# Editing a helical minibinder against a diguanylate cyclase

The target is a bacterial diguanylate cyclase: MNISESAILSELQQILFRSFDVIPIPILISEAVCGDTLGTIPTTLSNIPIRHHRFVNQAFSAQLGYTLAELPDMTAWFATVYHDEQTRTQAIQDWNQVVMTSLANGSAVAEMSTRIYCKNGQHRWFTITAQLTADAMPGWHIVTFRDIHDLHSMIEEVSRLSCTDPLTELSNRRGAEQQLQAHWLQGRPLSVVLCDVDHFKQVNDRYGHPAGDAALCGVARIMEEQLQGKECLARWGGEEFLLILPGADASRAVSLAEQLRQLLSASQINWHHHNFSLTMSFGCATLTTGQSLDNLLLVADRALYQAKAQGRNRVLFGKE

The starting binder has 64 residues: MSEAIRELIEALKELIEAIEEYKENGGGNSEEAYRRLQKTIWALAYLFKYFLEEQREEERRRRR

The target site combines a largely hydrophobic stretch from Leu9 to Ile25 with strands carrying Ile29, Trp140, Ile142 and the polar Thr129, Thr144 and Arg146. The binder lays two helices against it.

Every structure and outcome here comes from prediction, with nothing measured at the bench. Each mutant is made from, and compared with, the incumbent: the best design so far.

## L15I, R35V, Q38E and F48N

Binder Leu15 contacts target Ser19 and Ile23, and Arg35 pairs with target Glu111. Gln38 hydrogen-bonds to target Thr129 and Thr144, while Phe48 nestles among target Phe17, Phe20, Ile29 and Phe55.

The modelled interface deteriorates, and the starting design stays. Ile15 and Val35 lose steady contact, Glu38 bonds only to target Thr144, and Asn48 merely grazes the hydrophobic patch. Any of these losses could contribute.

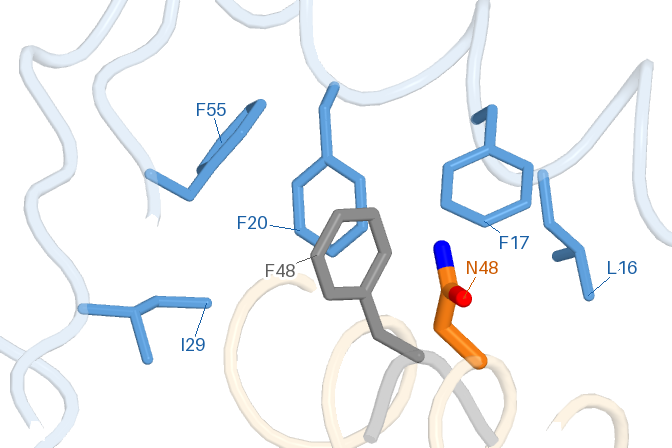
F48N beside target Phe17, Phe20 and Phe55, with the old side chain gray, the new orange and target residues blue. These views use one predicted model apiece and draw its polar contacts as dashes; the description keeps to bonds found in a majority of the models.

## E31D and F48Y

Binder Glu31 rests against target Arg146, and Phe48 occupies the target's aromatic patch.

The predicted effect is positive, making this mutant the incumbent. Asp31 forms a salt bridge with target Arg146, and Tyr48 meets target Gln13, Leu16, Phe17 and Trp140. Charge pairing, the repositioned ring or both may be responsible.

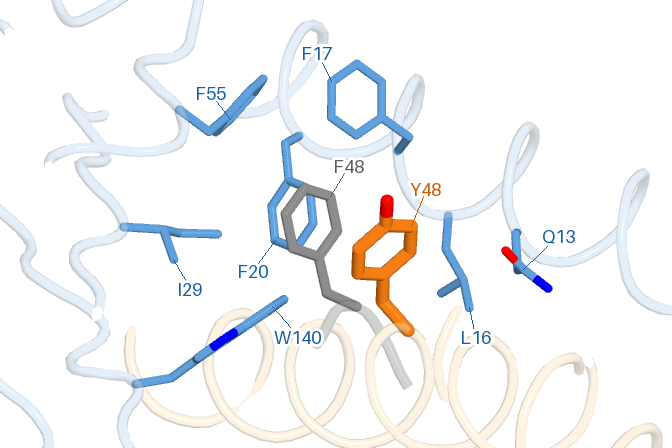
F48Y among target Gln13, Leu16, Phe17 and Trp140.

## L37D, A45I, E58Q and R62Q

Binder Leu37 covers target Ile23, Pro24 and Ile25, and Ala45 faces target Ile142. Glu58 and Arg62 skim target Leu9 and Ser6, respectively.

The modelled interface deteriorates sharply, and the edits are dropped. The binder cannot be placed reliably, so its new contacts are unknown. Burying a charge at 37 and crowding position 45 are plausible causes.

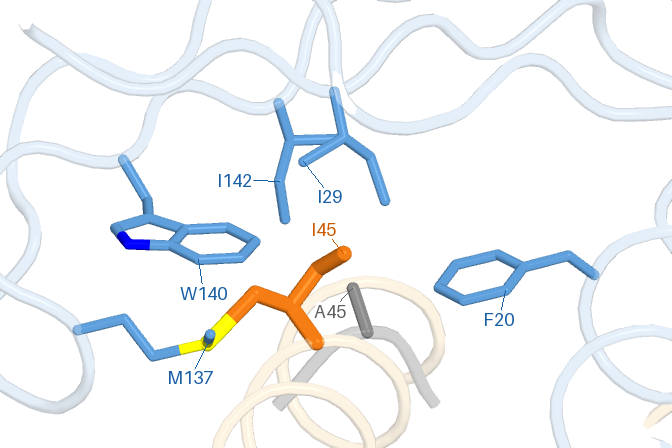
A45I near target Phe20, Ile29 and Ile142.

## L47V

Binder Leu47 leans on target Leu16.

The predicted effect is negative, so leucine stays. Val47 makes no lasting contact, and binder Phe51 also loses target Leu16. Valine is probably too short to reach across.

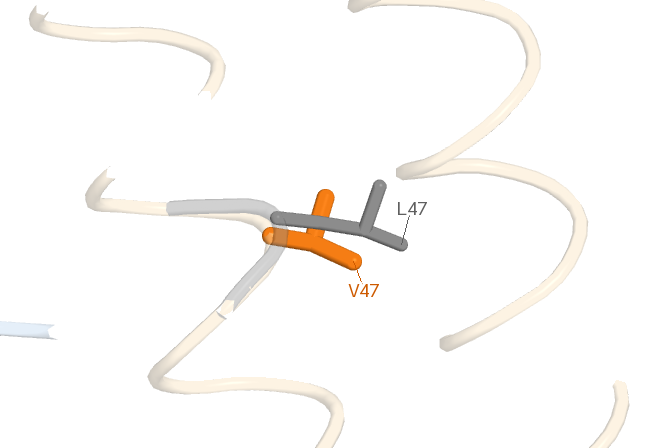
L47V, with the old binder overlaid on the new pose and no target residue close enough to draw.

## S30D and Y46L

Binder Ser30, in a loop, brushes target Arg146, while Tyr46 lies against target Ala136 and Met137.

The modelled interface is essentially unchanged, and neither edit is kept. Asp30 forms no salt bridge, and Leu46 retains both partners, suggesting that this contact needs no ring.

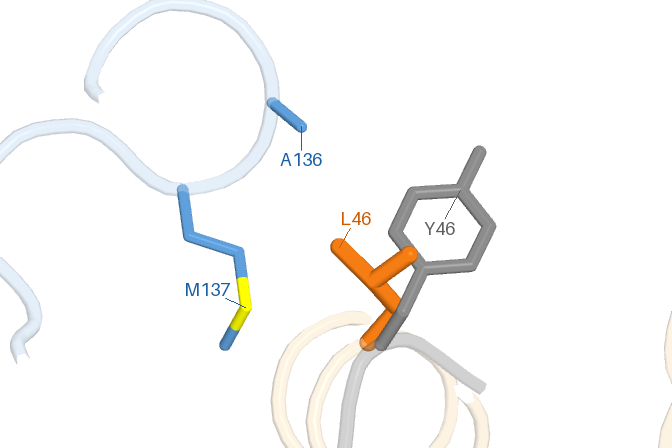
Y46L beside target Ala136 and Met137.

## I5L, Y22L, S30D and D31E

Binder Ile5 touches target Leu12, and Tyr22 covers target Pro24 and Ile25. Ser30 grazes target Arg146, with which Asp31 pairs.

The predicted effect is strongly negative, and the incumbent stands. Leu5 and Asp30 preserve their contacts, and Glu31 keeps the salt bridge but loses its packing. Leu22 only just reaches target Pro24. The missing ring is a likely cause, though no mutant isolates it.

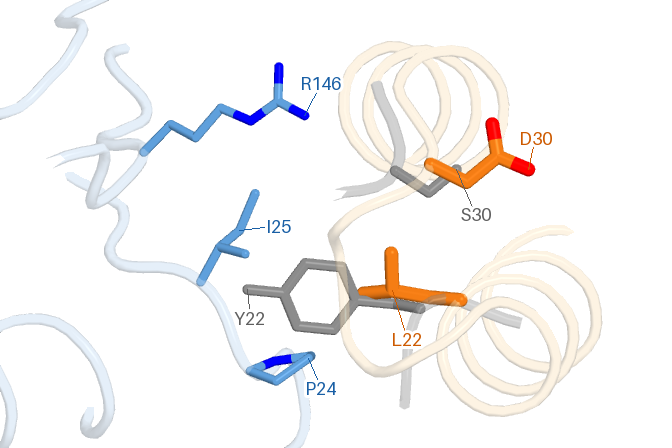
Y22L and S30D with target Pro24, Ile25 and Arg146.

## N29S, L52F, Q55K and E58Q

These binder residues make only glancing contacts: Asn29 with target Arg146, and Leu52, Gln55 and Glu58 with the target helix between Ser6 and Gln13.

The edits are discarded because the modelled interface deteriorates. Gln58 settles against target Ser6, the others remain peripheral, and binder Tyr48 loses its packing against target Gln13. These small changes do not clearly explain the result.

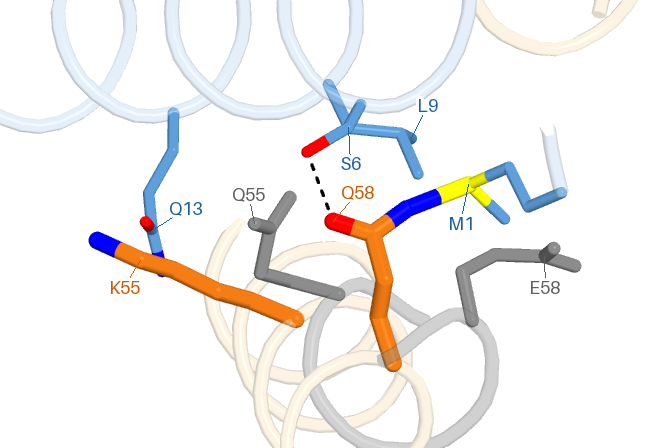
E58Q and Q55K near target Ser6, Leu9 and Gln13, with the old binder overlaid on the new pose.

## Y34F

Binder Tyr34 sits against target Ile25, Phe145 and Arg146 and hydrogen-bonds to target Thr144.

The predicted effect is neutral, and tyrosine remains. Phe34 loses the hydrogen bond but still contacts target Ile25 and Arg146, so the hydroxyl appears dispensable.

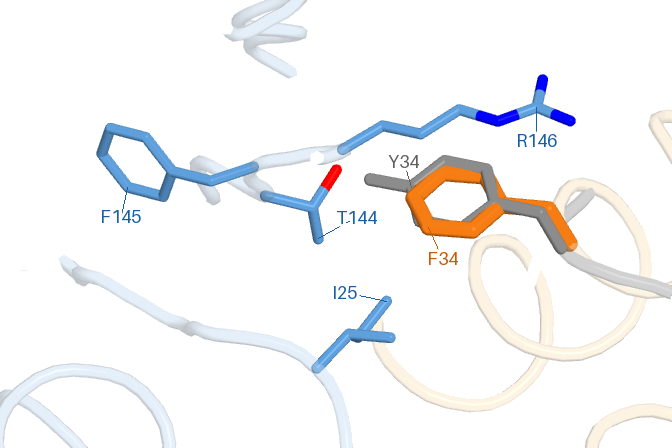
Y34F with target Ile25, Thr144, Phe145 and Arg146.

## Y34R

The same binder tyrosine, spanning target Ile25 and Arg146, becomes arginine.

Here the modelled interface deteriorates, and the edit is rejected. Arg34 leaves target Ile25 and puts a positive charge beside target Arg146, which loses its bonds to binder Gly28 and Asp31. Repulsion and loss of the ring probably both matter.

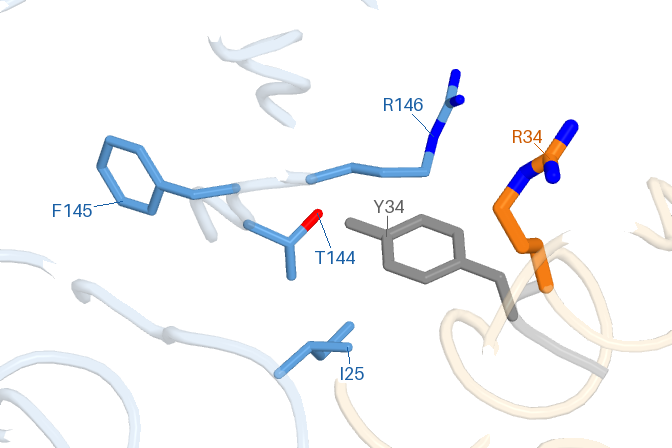
Y34R with target Ile25, Thr144, Phe145 and Arg146.

## Q55M

Binder Gln55 lightly contacts target Ser6, Leu9, Ser10 and Gln13.

The modelled interface improves, and Met55 joins the incumbent. It packs against target Leu12, and a nonpolar chain plausibly suits this leucine-rich face. The pose also shifts: binder Tyr48 gains target Ser19 and Phe20 while the binder's N-terminal end loses contacts, so the benefit may be partly indirect.

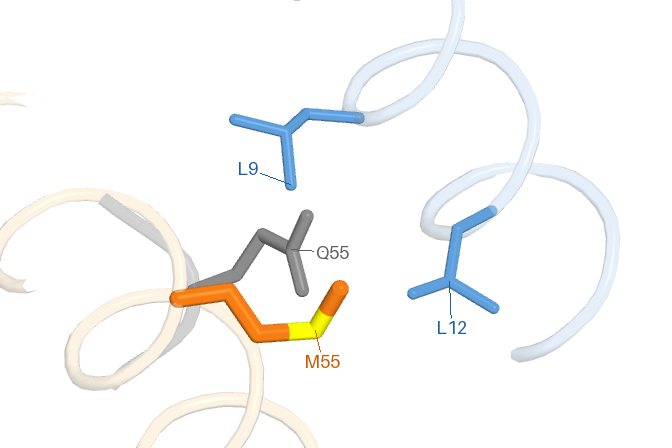
Q55M near target Leu9 and Leu12, with the old binder overlaid on the new pose.

## Y46R

Binder Tyr46 rests on target Ala136 and Met137.

With no appreciable predicted effect, the incumbent holds. Arg46 touches the same pair, presumably through the hydrocarbon part of its chain, much as leucine does.

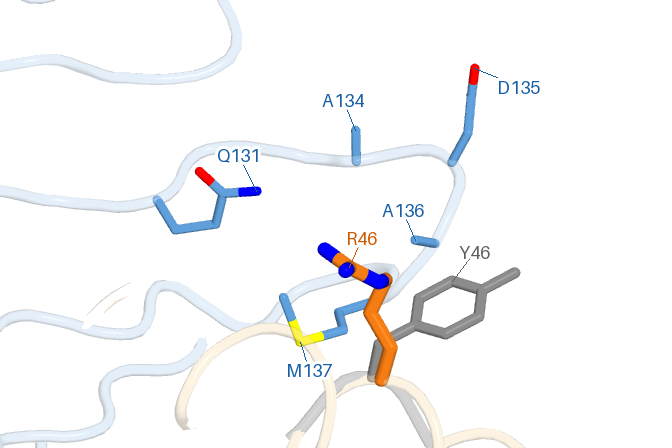
Y46R near target Gln131, Ala136 and Met137.

## W42F, A45G, Y46R and K49I

Binder Trp42 contacts target Val109, Thr129, Gln131 and Ile142, and Ala45 also meets target Ile142. Tyr46 touches target Ala136 and Met137, while Lys49 lies along target Met137 and Trp140.

The predicted effect is positive, and all four edits carry forward. In a shifted pose, Phe42 exchanges target Val109 for Thr144, Gly45 makes little contact, and Arg46 hydrogen-bonds to target Gln131. Ile49 fits among target Ile29, Met137, Trp140 and Ile142. Smaller residues at 42 and 45 may let isoleucine reach this hydrophobic surface, but no single edit can be credited.

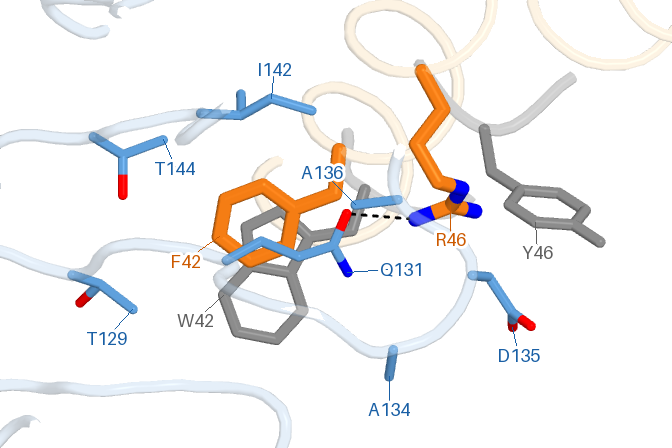
W42F and Y46R with target Thr129, Gln131, Ile142 and Thr144.

## G28K and Y34F

The backbone of binder Gly28 hydrogen-bonds to target Arg146, and Tyr34 contacts target Ile25 and Arg146.

The modelled interface holds level, so neither edit is adopted. Those contacts persist, and Lys28 adds a salt bridge to target Asp147. Repulsion from nearby target Arg124 may cancel that gain.

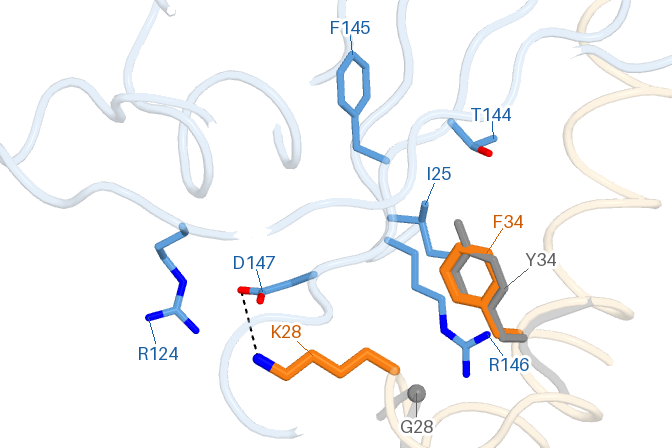
Y34F and G28K with target Ile25, Arg124, Arg146 and Asp147.

## F51V

Binder Phe51 spreads over target Leu9, Leu12, Gln13 and Leu16.

The predicted effect is negligible, and phenylalanine stays. Val51 keeps all but target Leu16, suggesting that a smaller hydrophobic group suffices.

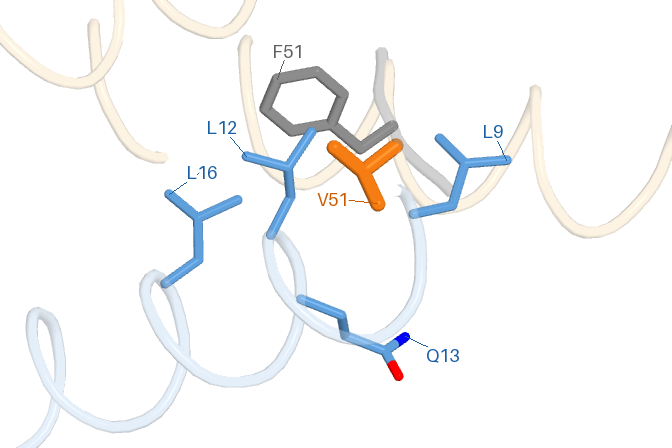
F51V against target Leu9, Leu12, Gln13 and Leu16.

## R64S

Arg64, at the binder's C-terminus, has no stable target partner.

The modelled interface is about the same, leaving the incumbent in place. Ser64 has no partner either, as expected for a position outside the interface.

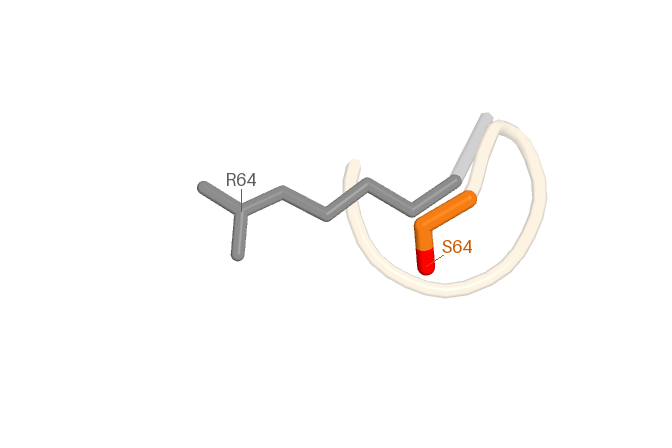
R64S, with no target residue near enough to show.

## Y34F on the current incumbent

Binder Tyr34 still touches target Ile25 and Arg146, but now lacks its hydrogen bond to target Thr144.

Once more the predicted effect is neutral, and the edit is not kept. Phe34 retains both partners, consistent with the ring doing the work.

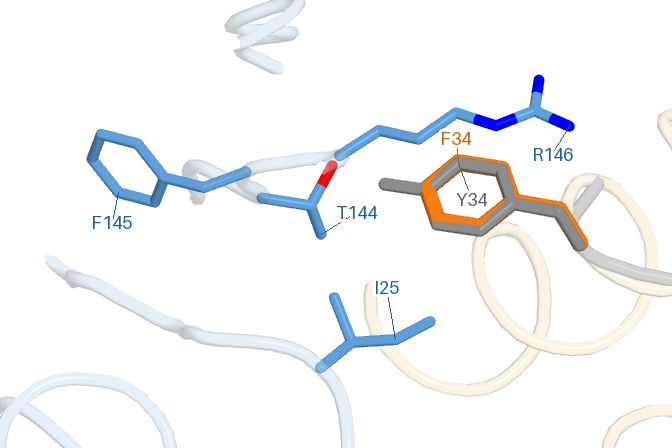
Y34F beside target Ile25, Thr144 and Arg146.

## The resulting design

The best design overall carries E31D, W42F, A45G, Y46R, F48Y, K49I and Q55M. Its interface is confidently modelled and far better in prediction than the starting one.

Its sequence is: MSEAIRELIEALKELIEAIEEYKENGGGNSDEAYRRLQKTIFALGRLYIYFLEEMREEERRRRR

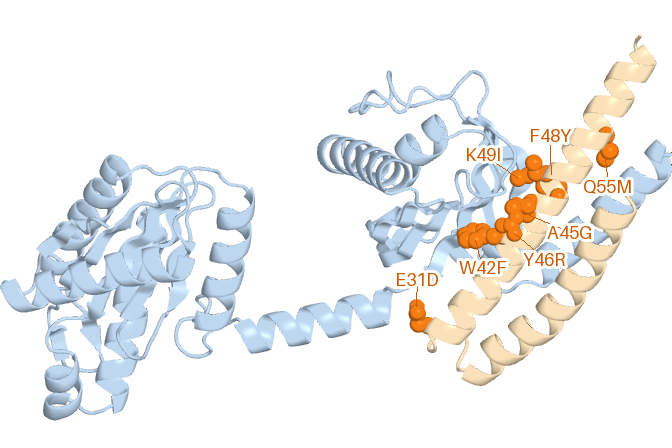
The final complex, with the target pale blue, the binder pale orange and side chains that differ from the start as orange spheres.

## What this target wants from a binder

The predictions favor a hydrophobic face along the binder's second helix: Leu37, Ile41, Phe42, Leu44, Tyr48 and Ile49, with a small residue at 45. Support for these comes from contacts or combined edits. Single edits support leucine over valine at 47 and methionine over glutamine at 55.

Around target Pro24, Ile25 and Arg146, they favor an aromatic ring at binder position 34, probably another at 22, and aspartate at 31. Binder Arg35 and Gln38 supply polar partners for target Glu111, Thr129 and Thr144. Binder positions 46 and 64 appear tolerant, and 51 accepts a smaller hydrophobic residue.

The predictions argue against arginine at 34, beside target Arg146. Less certainly, they also argue against a charge at 37, bulk at 45 and a small polar residue at 48.